User: The target is a glyoxalase from Kutzneria sp., with this sequence: MHQDAFPGEDISDRQLPEAGAGLREAGDRTPGVRPGAPVRPVALWLPYEVDDLAAATEFYTVRLGLSEVDRFDGGVVLRAADGAYVELATPGSPRPAPLAFELATPGEVEAAYTALRPRSDELVRGPGRYPRGHYGFEVRGPAGATVMIWSER

The starting design is a 65-residue minibinder: MERHFLSEEDFEEARRILRRIKRRTERRAARRGLSEEDRRYYRRFLAHLDSAMANLDAFEASHFA

Predicted starting complex, target first:
């Protein structure tokens, strides 16, 4: 469905022996402060399809000053801010989700899914493993745009 | 019954981050001497950021409905 374009798929290749450095940075800020069990996102992800990966990577690193932090076949991960990543990828499907929230663990992803209780018409993809090992689900809001909720491990 | 897992603070933090990235992009796009190719990259990325912020706002509204 949207697997090849999502940032979590790209980062799963890095989760051994060390999860991506940017992912842990977001997770260190707010341990356990919320009653009613909201989970704290580790990172915000902005998938972005580009026609020419090499040229776009050069532009965003040289002109916009983003930092390349990972690379995979067909994509590049750029740190855009503390706790925020842009994933450049060539088209694997027509339009990836423009927004994803990374959570710390699969258990937190399952808890988020349970709390959200998406209706069948809101659910794009149920909780499960993506081919590169990350765990997540995807929902569509009333505006029709997809949001992905996922964890590295 | 409430159907949410993110707090209002989580949405505000995400919005703040997207706005910071957008402002940085706008500052770079305002530089003199940009090629047409550079202008096209900036325009497309700003449109993408606006789309992401709109998606975030819609998700927030649905999340707390």
């Amino acid at each position: 469905m949207h697997q090849d374009a999502f940032p979590g798929e790209d980062i799963s290749d890095r989760q051994l022996p060390e999860a991506g450095a940017g992912l842990r940075e977001a997770g260190d800020r707010t341990p356990g402060v919320r009653p009613g069990a909201p989970v704290r996102p580790v990172a915000l992800w902005l998938p972005y399809e580009v026609d020419d990966l090499a040229a776009a990577t050069e532009f965003y690193t040289v002109r916009l000053g983003l930092s390349e932090v990972d690379r995979f076949d067909g994509g590049v991960v750029l740190r855009a801010a503390d706790g925020a990543y842009v994933e450049l990828a060539t088209p694997g499907s027509p339009r990836p989700a423009p927004l994803a929230f990374e959570l710390a663990t699969p258990g937190e992803v399952e808890a988020a899914y349970t709390a959200l209780r998406p209706r069948s018409d809101e659910l794009v993809r149920g909780p499960g493993r993506y081919p590169r090992g990350h765990y997540g689900f995807e929902v569509r809001g009333p505006a029709g745009a997809t949001v992905m909720i996922w964890s590295e491990r | 019954m409430e159907r949410h897992f993110l707090s209002e603070e989580d949405f505000e933090e995400a919005r703040r981050i997207l706005r910071r990235i957008k402002r940085r992009t706008e500052r770079r796009a305002a530089r003199r001497g940009l090629s047409e190719e550079d202008r096209r990259y900036y325009r497309r990325f700003l449109a993408h950021l606006d789309s992401a912020m709109a998606n975030l706002d819609a998700f927030e509204a649905s999340h707390f409905a």

How does it sit on the target?

Reply: It lays two helices and an N-terminal loop across a largely nonpolar surface. In the loop, Phe5 nestles among the target's Val39, Ala112, Leu116 and Ile149. The first helix covers target Leu44 and Leu46, and its Arg24 and Arg28 hydrogen-bond to the backbone around target Leu64. The second helix runs from target Phe59 and Tyr60, past Tyr48, to Phe101 and Val147.

Every structure and binding effect here is a computational prediction, not a measurement.

User: What does Tyr41His do to the binder?

Reply: Predicted affinity stays about level, so the start remains the working design. Tyr41, on the second helix, lies against target Ala56, Phe59 and Tyr60. Histidine keeps only Phe59, which suggests that a smaller ring is enough here.

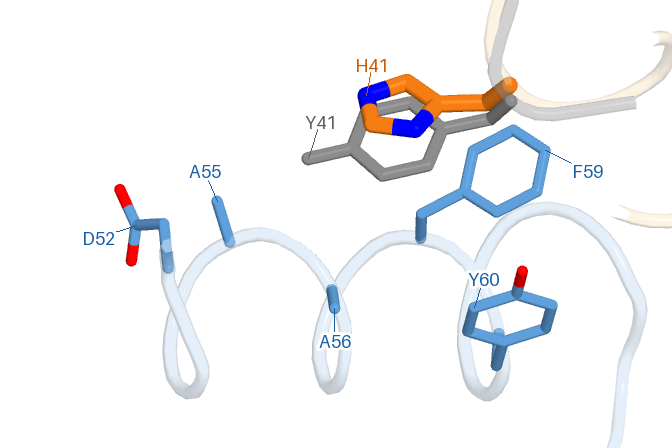
Tyr41His, with the old side chain in gray, the new one in orange, and target residues including Ala56, Phe59 and Tyr60 in blue. Only one of the repeated predictions is pictured each time, with dashes for its possible hydrogen bonds; the discussion ignores those that don't recur across predictions.

User: And Leu6Val together with Tyr41Val?

Reply: Computed binding goes down sharply. In the loop, Val6 still meets target Pro41 but falls short of Phe101, which leucine reaches. Val41 retains only target Phe59. Histidine gives up the same contacts harmlessly, so the loop swap is a suspect, but neither valine is tested alone.

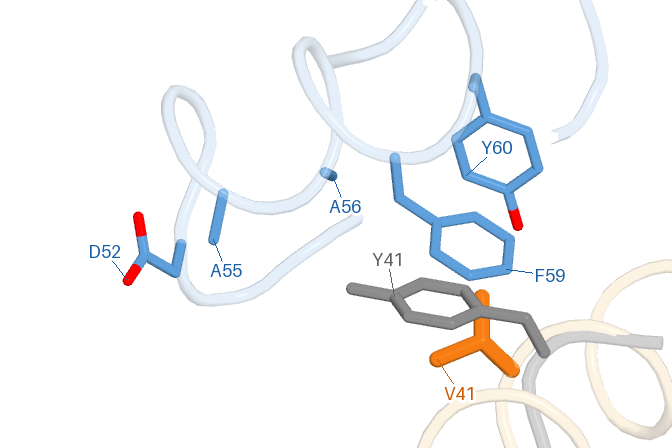
Tyr41Val beside target Ala56, Phe59 and Tyr60.

User: What about His48Phe?

Reply: Predicted affinity increases, and this mutant becomes the working design. His48, on the second helix, hydrogen-bonds to the backbone of target Pro47 and rests against Tyr48 and Pro98. Phenylalanine gives up that bond and lies against target Leu46, Pro47 and Tyr48. Covering this nonpolar patch with a greasier ring seems to be worth more than the hydrogen bond.

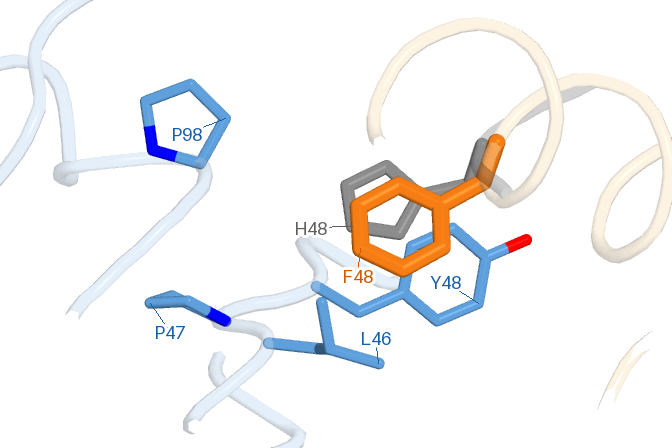
His48Phe among target Leu46, Pro47, Tyr48 and Pro98.

User: How does Glu2Pro fare on that background?

Reply: Computed binding hardly moves, and the swap is not kept. Either residue at this loop position only grazes target Ala115. A backbone hydrogen bond appears between binder Tyr41 and target Tyr60, without evident benefit.

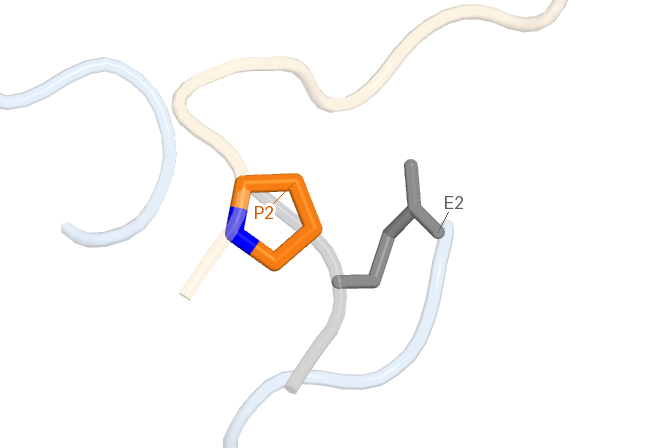
Glu2Pro, with the old binder overlaid on the new pose and no target residue near enough to draw.

User: What happens with Phe45Ile?

Reply: Predicted affinity decreases steeply. Phe45 extends from the second helix into a hydrophobic cluster of target Tyr48, Tyr60, Leu64 and Val86. The mutant cannot be placed reliably, so its contacts are unknown. A shorter, branched side chain probably cannot fill the space the flat ring occupies.

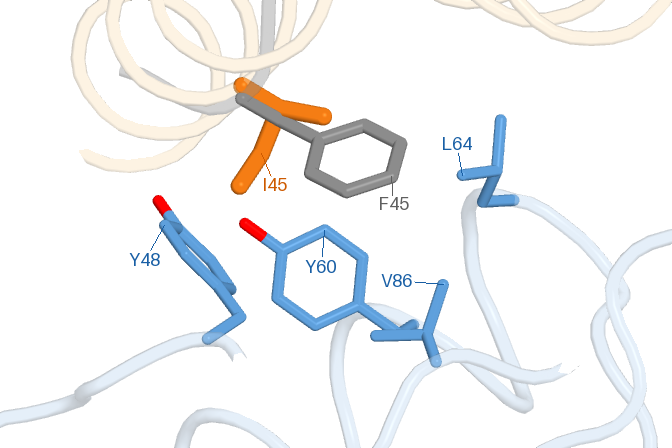
Phe45Ile overlaid on the earlier design's pose, with target Tyr48, Tyr60, Leu64 and Val86.

User: And Arg24Ile with Leu56Tyr?

Reply: Computed binding goes far down. Ile24 cannot make arginine's hydrogen bonds to the backbone of target Leu64 and Gly65. On the second helix, Leu56 touches target Leu99, while tyrosine adds Leu44, Phe101 and a hydrogen bond to the Ala100 backbone. Meanwhile, binder Leu18 loses target Leu44. The cause could be the missing arginine, crowding by tyrosine, or both.

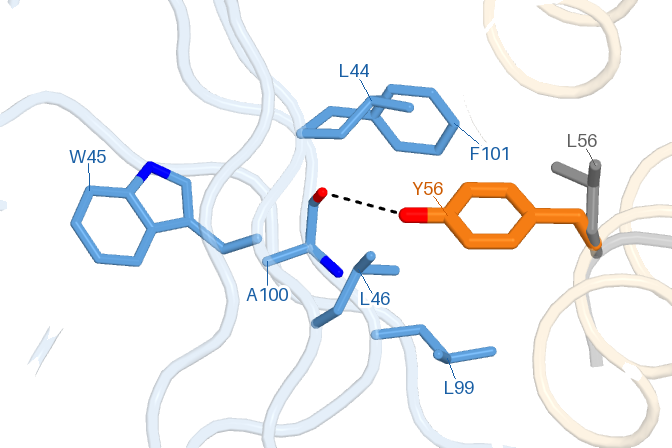
Leu56Tyr near target Leu44, Leu99, Ala100 and Phe101.

User: What about Arg20Leu plus Glu36Arg?

Reply: Predicted affinity is essentially unchanged, and neither swap is carried forward. Position 20, on the first helix, only brushes target Ala81 with either side chain. Position 36, on the second, has no lasting contact before or after.

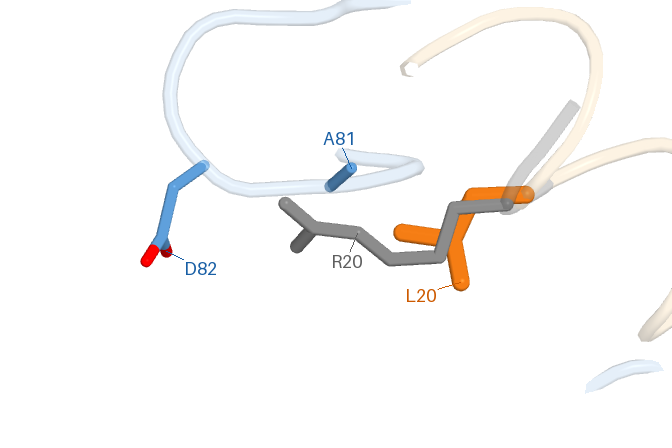
Arg20Leu beside target Ala81 and Asp82.

User: What does Tyr42Lys do?

Reply: Computed binding goes down. Tyr42, on the second helix, leans on target Phe59 and hydrogen-bonds to the Arg63 backbone, whereas lysine scarcely reaches Phe59. Binder Arg28 also loses its bonds to the backbone of target Arg63 and Leu64, and new contacts elsewhere do not compensate. Tyrosine probably suits this spot by offering both a ring and a hydroxyl.

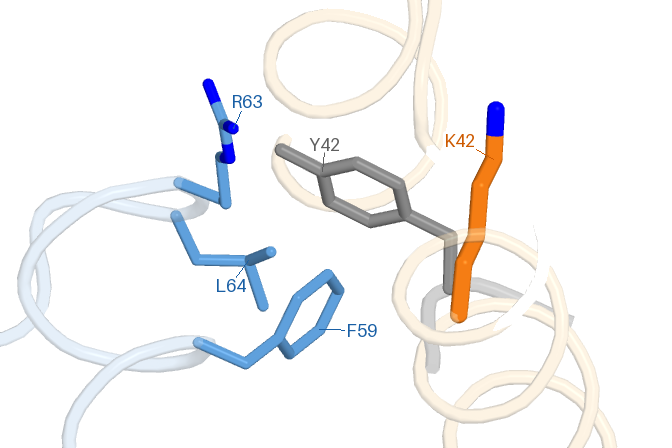
Tyr42Lys with target Phe59, Arg63 and Leu64.

User: And Arg31Asn with Phe45Lys?

Reply: There is a large decrease in predicted affinity, and no dependable pose emerges. Arg31 sits in a binder loop without a stable partner, while Phe45 fills the hydrophobic cluster. Burying a charged lysine there is the likelier problem, though the pair does not separate the effects.

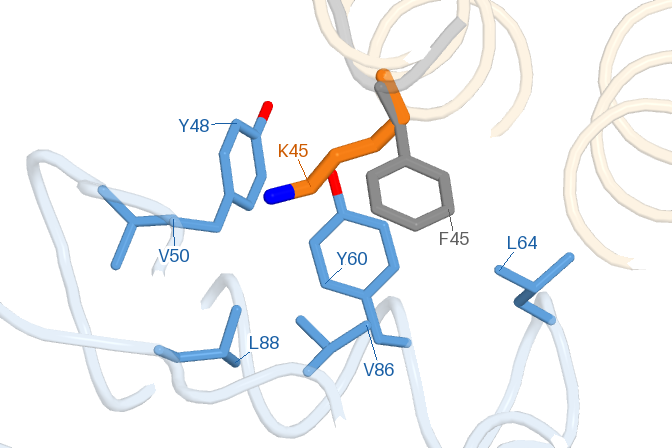
Phe45Lys overlaid on the earlier design's pose, with target residues including Tyr48, Tyr60, Leu64 and Val86.

User: How about Glu2Ala?

Reply: Computed binding holds steady, so the working design still carries only His48Phe. Alanine loses the faint touch on target Ala115, and the backbone bond from binder Tyr41 to target Tyr60 appears again. As with proline, position 2 seems to matter little.

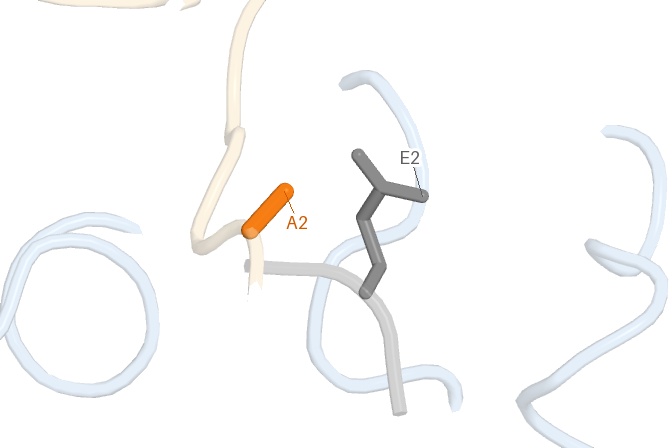
Glu2Ala, with the old binder overlaid on the new pose and no target residue within drawing range.

User: What comes of Ser51Glu with Asn55Thr?

Reply: Predicted affinity increases, and both swaps on the second helix join the working design. Ser51 has no consistent partner, but glutamate forms a salt bridge with target Arg95 and lies against Pro98. Asn55 touches target Ala145, and threonine, with its methyl group, adds Pro98 and Leu99. Backbone hydrogen bonds also appear from binder Tyr41 to target Tyr60 and from binder Phe45 to target Tyr48. Charge pairing and nonpolar contact may both help, but neither swap can be credited alone.

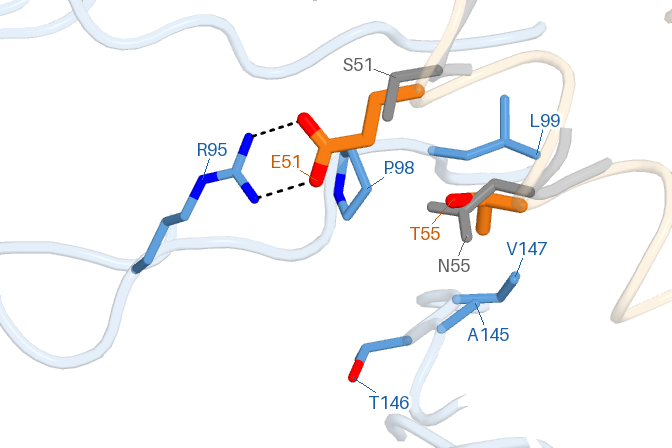
Ser51Glu and Asn55Thr near target Arg95, Pro98, Leu99 and Ala145.

User: What does Phe45Tyr do from there?

Reply: Computed binding goes down heavily, and the mutant's placement is uncertain. Tyrosine adds only a hydroxyl to the ring that sits among target Tyr48, Tyr60, Leu64 and Val86. Taken with isoleucine and lysine, this suggests a snug pocket that is selective for both shape and nonpolar character.

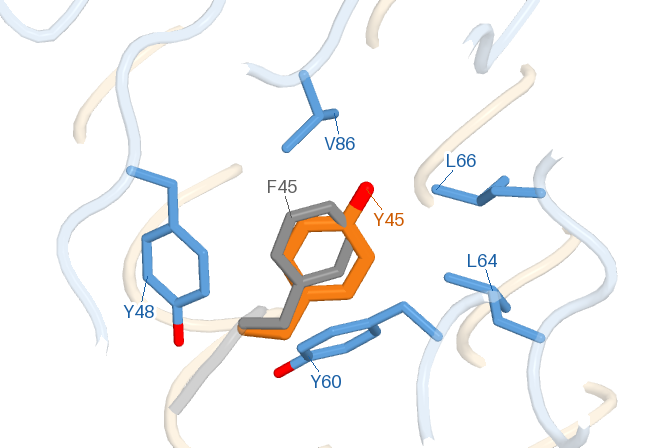
Phe45Tyr overlaid on the earlier design's pose, with target Tyr48, Tyr60, Leu64, Leu66 and Val86.

User: And Arg20Ala with Ala47Arg?

Reply: Predicted affinity barely shifts, and the working design stands. Ala20 gives up arginine's glancing contact with target Ala81 and Asp82. Position 47, on the second helix, finds no regular partner as alanine or arginine, so both sites look peripheral.

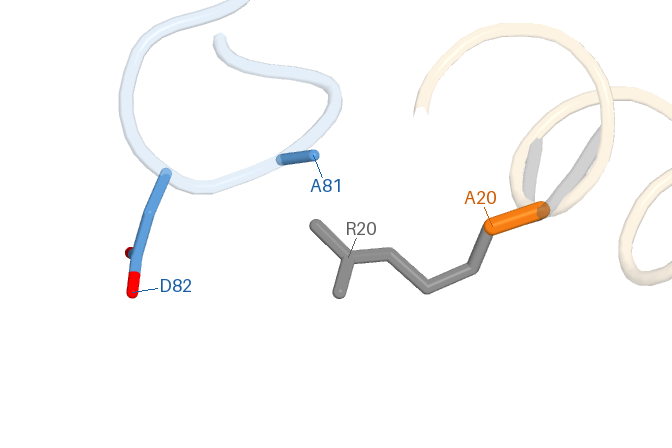
Arg20Ala beside target Ala81 and Asp82.

User: What about Arg24Leu with Thr55Asp?

Reply: Predicted affinity decreases greatly. Leu24 still touches target Leu64 but lacks arginine's bonds to the backbone there and at Gly65. Asp55 keeps target Ala145 while losing Pro98 and Leu99, plausibly because a carboxylate suits those nonpolar neighbors poorly. Binder Glu51 also loses its bridge to target Arg95, and binder Ala14 parts from target Leu44. Either swap, or both, could be responsible.

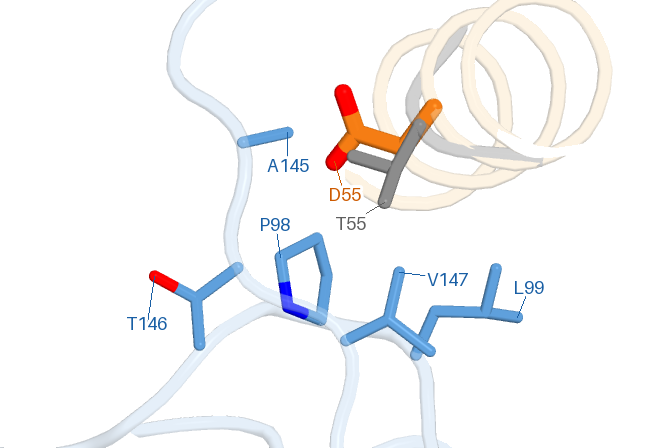
Thr55Asp near target Pro98, Leu99 and Ala145.

User: How does Phe5Ile with Leu56Tyr fare?

Reply: Computed binding goes down a long way. In the working design, Phe5 reaches target Leu103, Ala112, Leu116 and Ile149, whereas isoleucine meets only Ala112 and Ala115. Tyr56 again adds target Leu44 and Phe101 to Leu99. Elsewhere, binder Tyr42, Phe48 and Glu51 lose their links to target Arg63, Pro98 and Arg95, respectively. A shallower loop anchor and a nudged helix are both plausible causes.

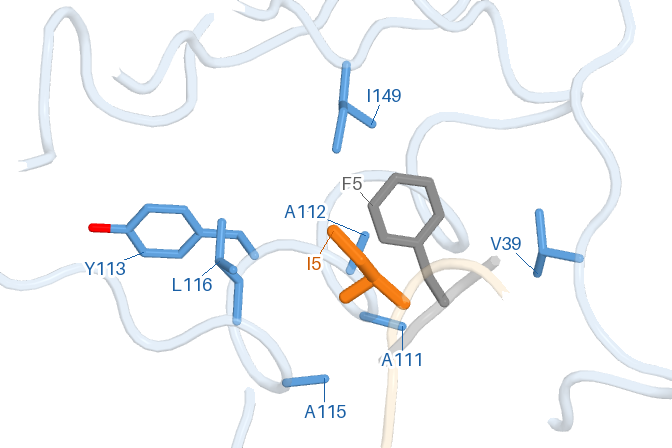
Phe5Ile among target residues including Ala112, Ala115, Leu116 and Ile149.

User: What happens with Asp10Trp?

Reply: Predicted affinity remains much the same, so aspartate stays. Asp10, on the first helix, forms a salt bridge with target Arg40 and touches Pro41. Tryptophan spreads over target Pro41, Leu44 and Phe101, while binder Glu13 takes over the bridge. The gains and costs may simply cancel.

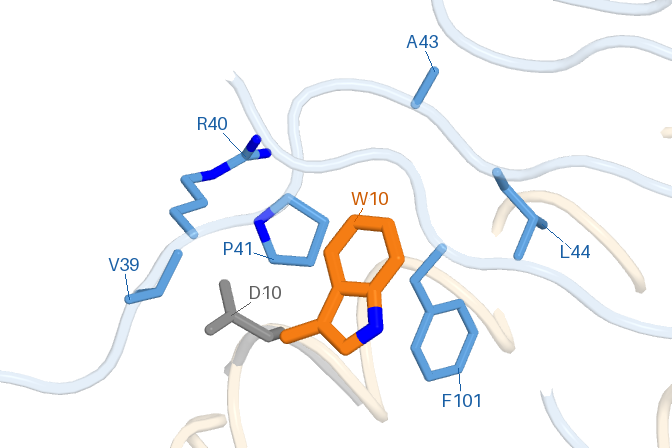
Asp10Trp near target Arg40, Pro41, Leu44 and Phe101.

User: And Leu18Asp?

Reply: Computed binding goes down. Leu18, on the first helix, covers target Leu44 and Leu46, and aspartate holds on to neither. A short, charged side chain is presumably a poor match for these leucines, and a new contact between binder Ala14 and target Phe101 does not make up for it.

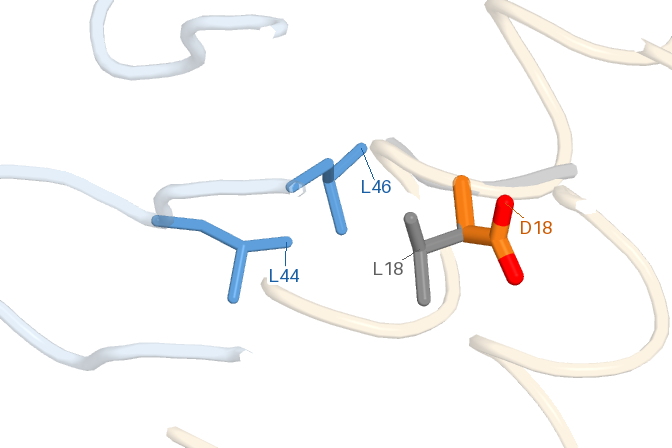
Leu18Asp beside target Leu44 and Leu46.

User: What about Phe5Lys with Phe45Ile?

Reply: Predicted affinity decreases sharply, with no trustworthy pose to inspect. Both swaps remove rings from hydrophobic sites, one around target Leu116 and the other around target Tyr60. Phe45Ile alone causes a large drop on an earlier background, so the share due to Lys5 is unknown.

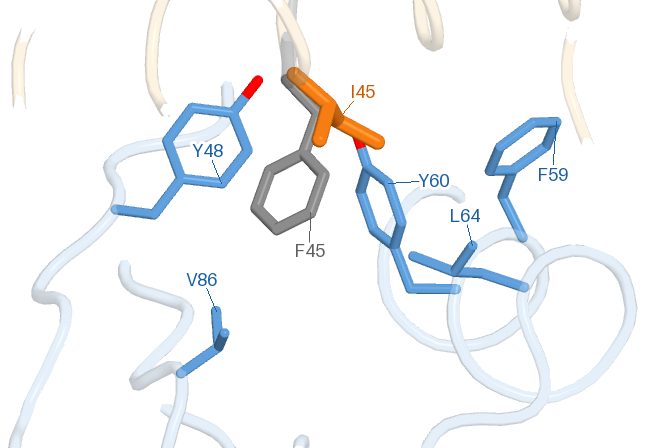
Phe45Ile overlaid on the earlier design's pose, with target Tyr48, Phe59, Tyr60, Leu64 and Val86.

User: Which design comes out best overall?

Reply: The one carrying His48Phe, Ser51Glu and Asn55Thr, whose predicted affinity is far above the start's and whose interface is modelled with confidence. Its sequence is: MERHFLSEEDFEEARRILRRIKRRTERRAARRGLSEEDRRYYRRFLAFLDEAMATLDAFEASHFA

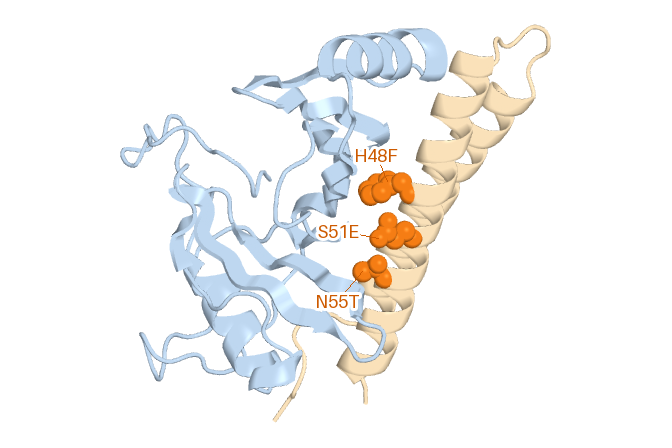
The whole final complex, with the target in pale blue, the binder in pale orange, and the side chains from His48Phe, Ser51Glu and Asn55Thr as orange spheres.

User: So what does this target want from a binder?

Reply: The predictions favor well-fitted nonpolar side chains, flanked by polar links. On the binder, that means phenylalanine at 45 for the pocket by target Tyr48 and Tyr60, phenylalanine at 48 and leucine at 18 over the patch around target Leu46, and tyrosine at 42 by target Phe59 and Arg63. Glu51 and Thr55 are favored as a pair, facing target Arg95 and Pro98. Binder Phe5, Leu6, Arg24 and Leu56 look worth keeping, though that evidence comes only from paired swaps.

Binder positions 2, 10, 20, 36 and 47 tolerate the swaps tried, and 41 accepts histidine. The predictions argue against replacing Phe45, even with tyrosine, and against putting a charge at 18 or 42. Extra contact is no guarantee either: Trp10 brings no computed gain, and both mutants carrying Tyr56 have much lower predicted affinity.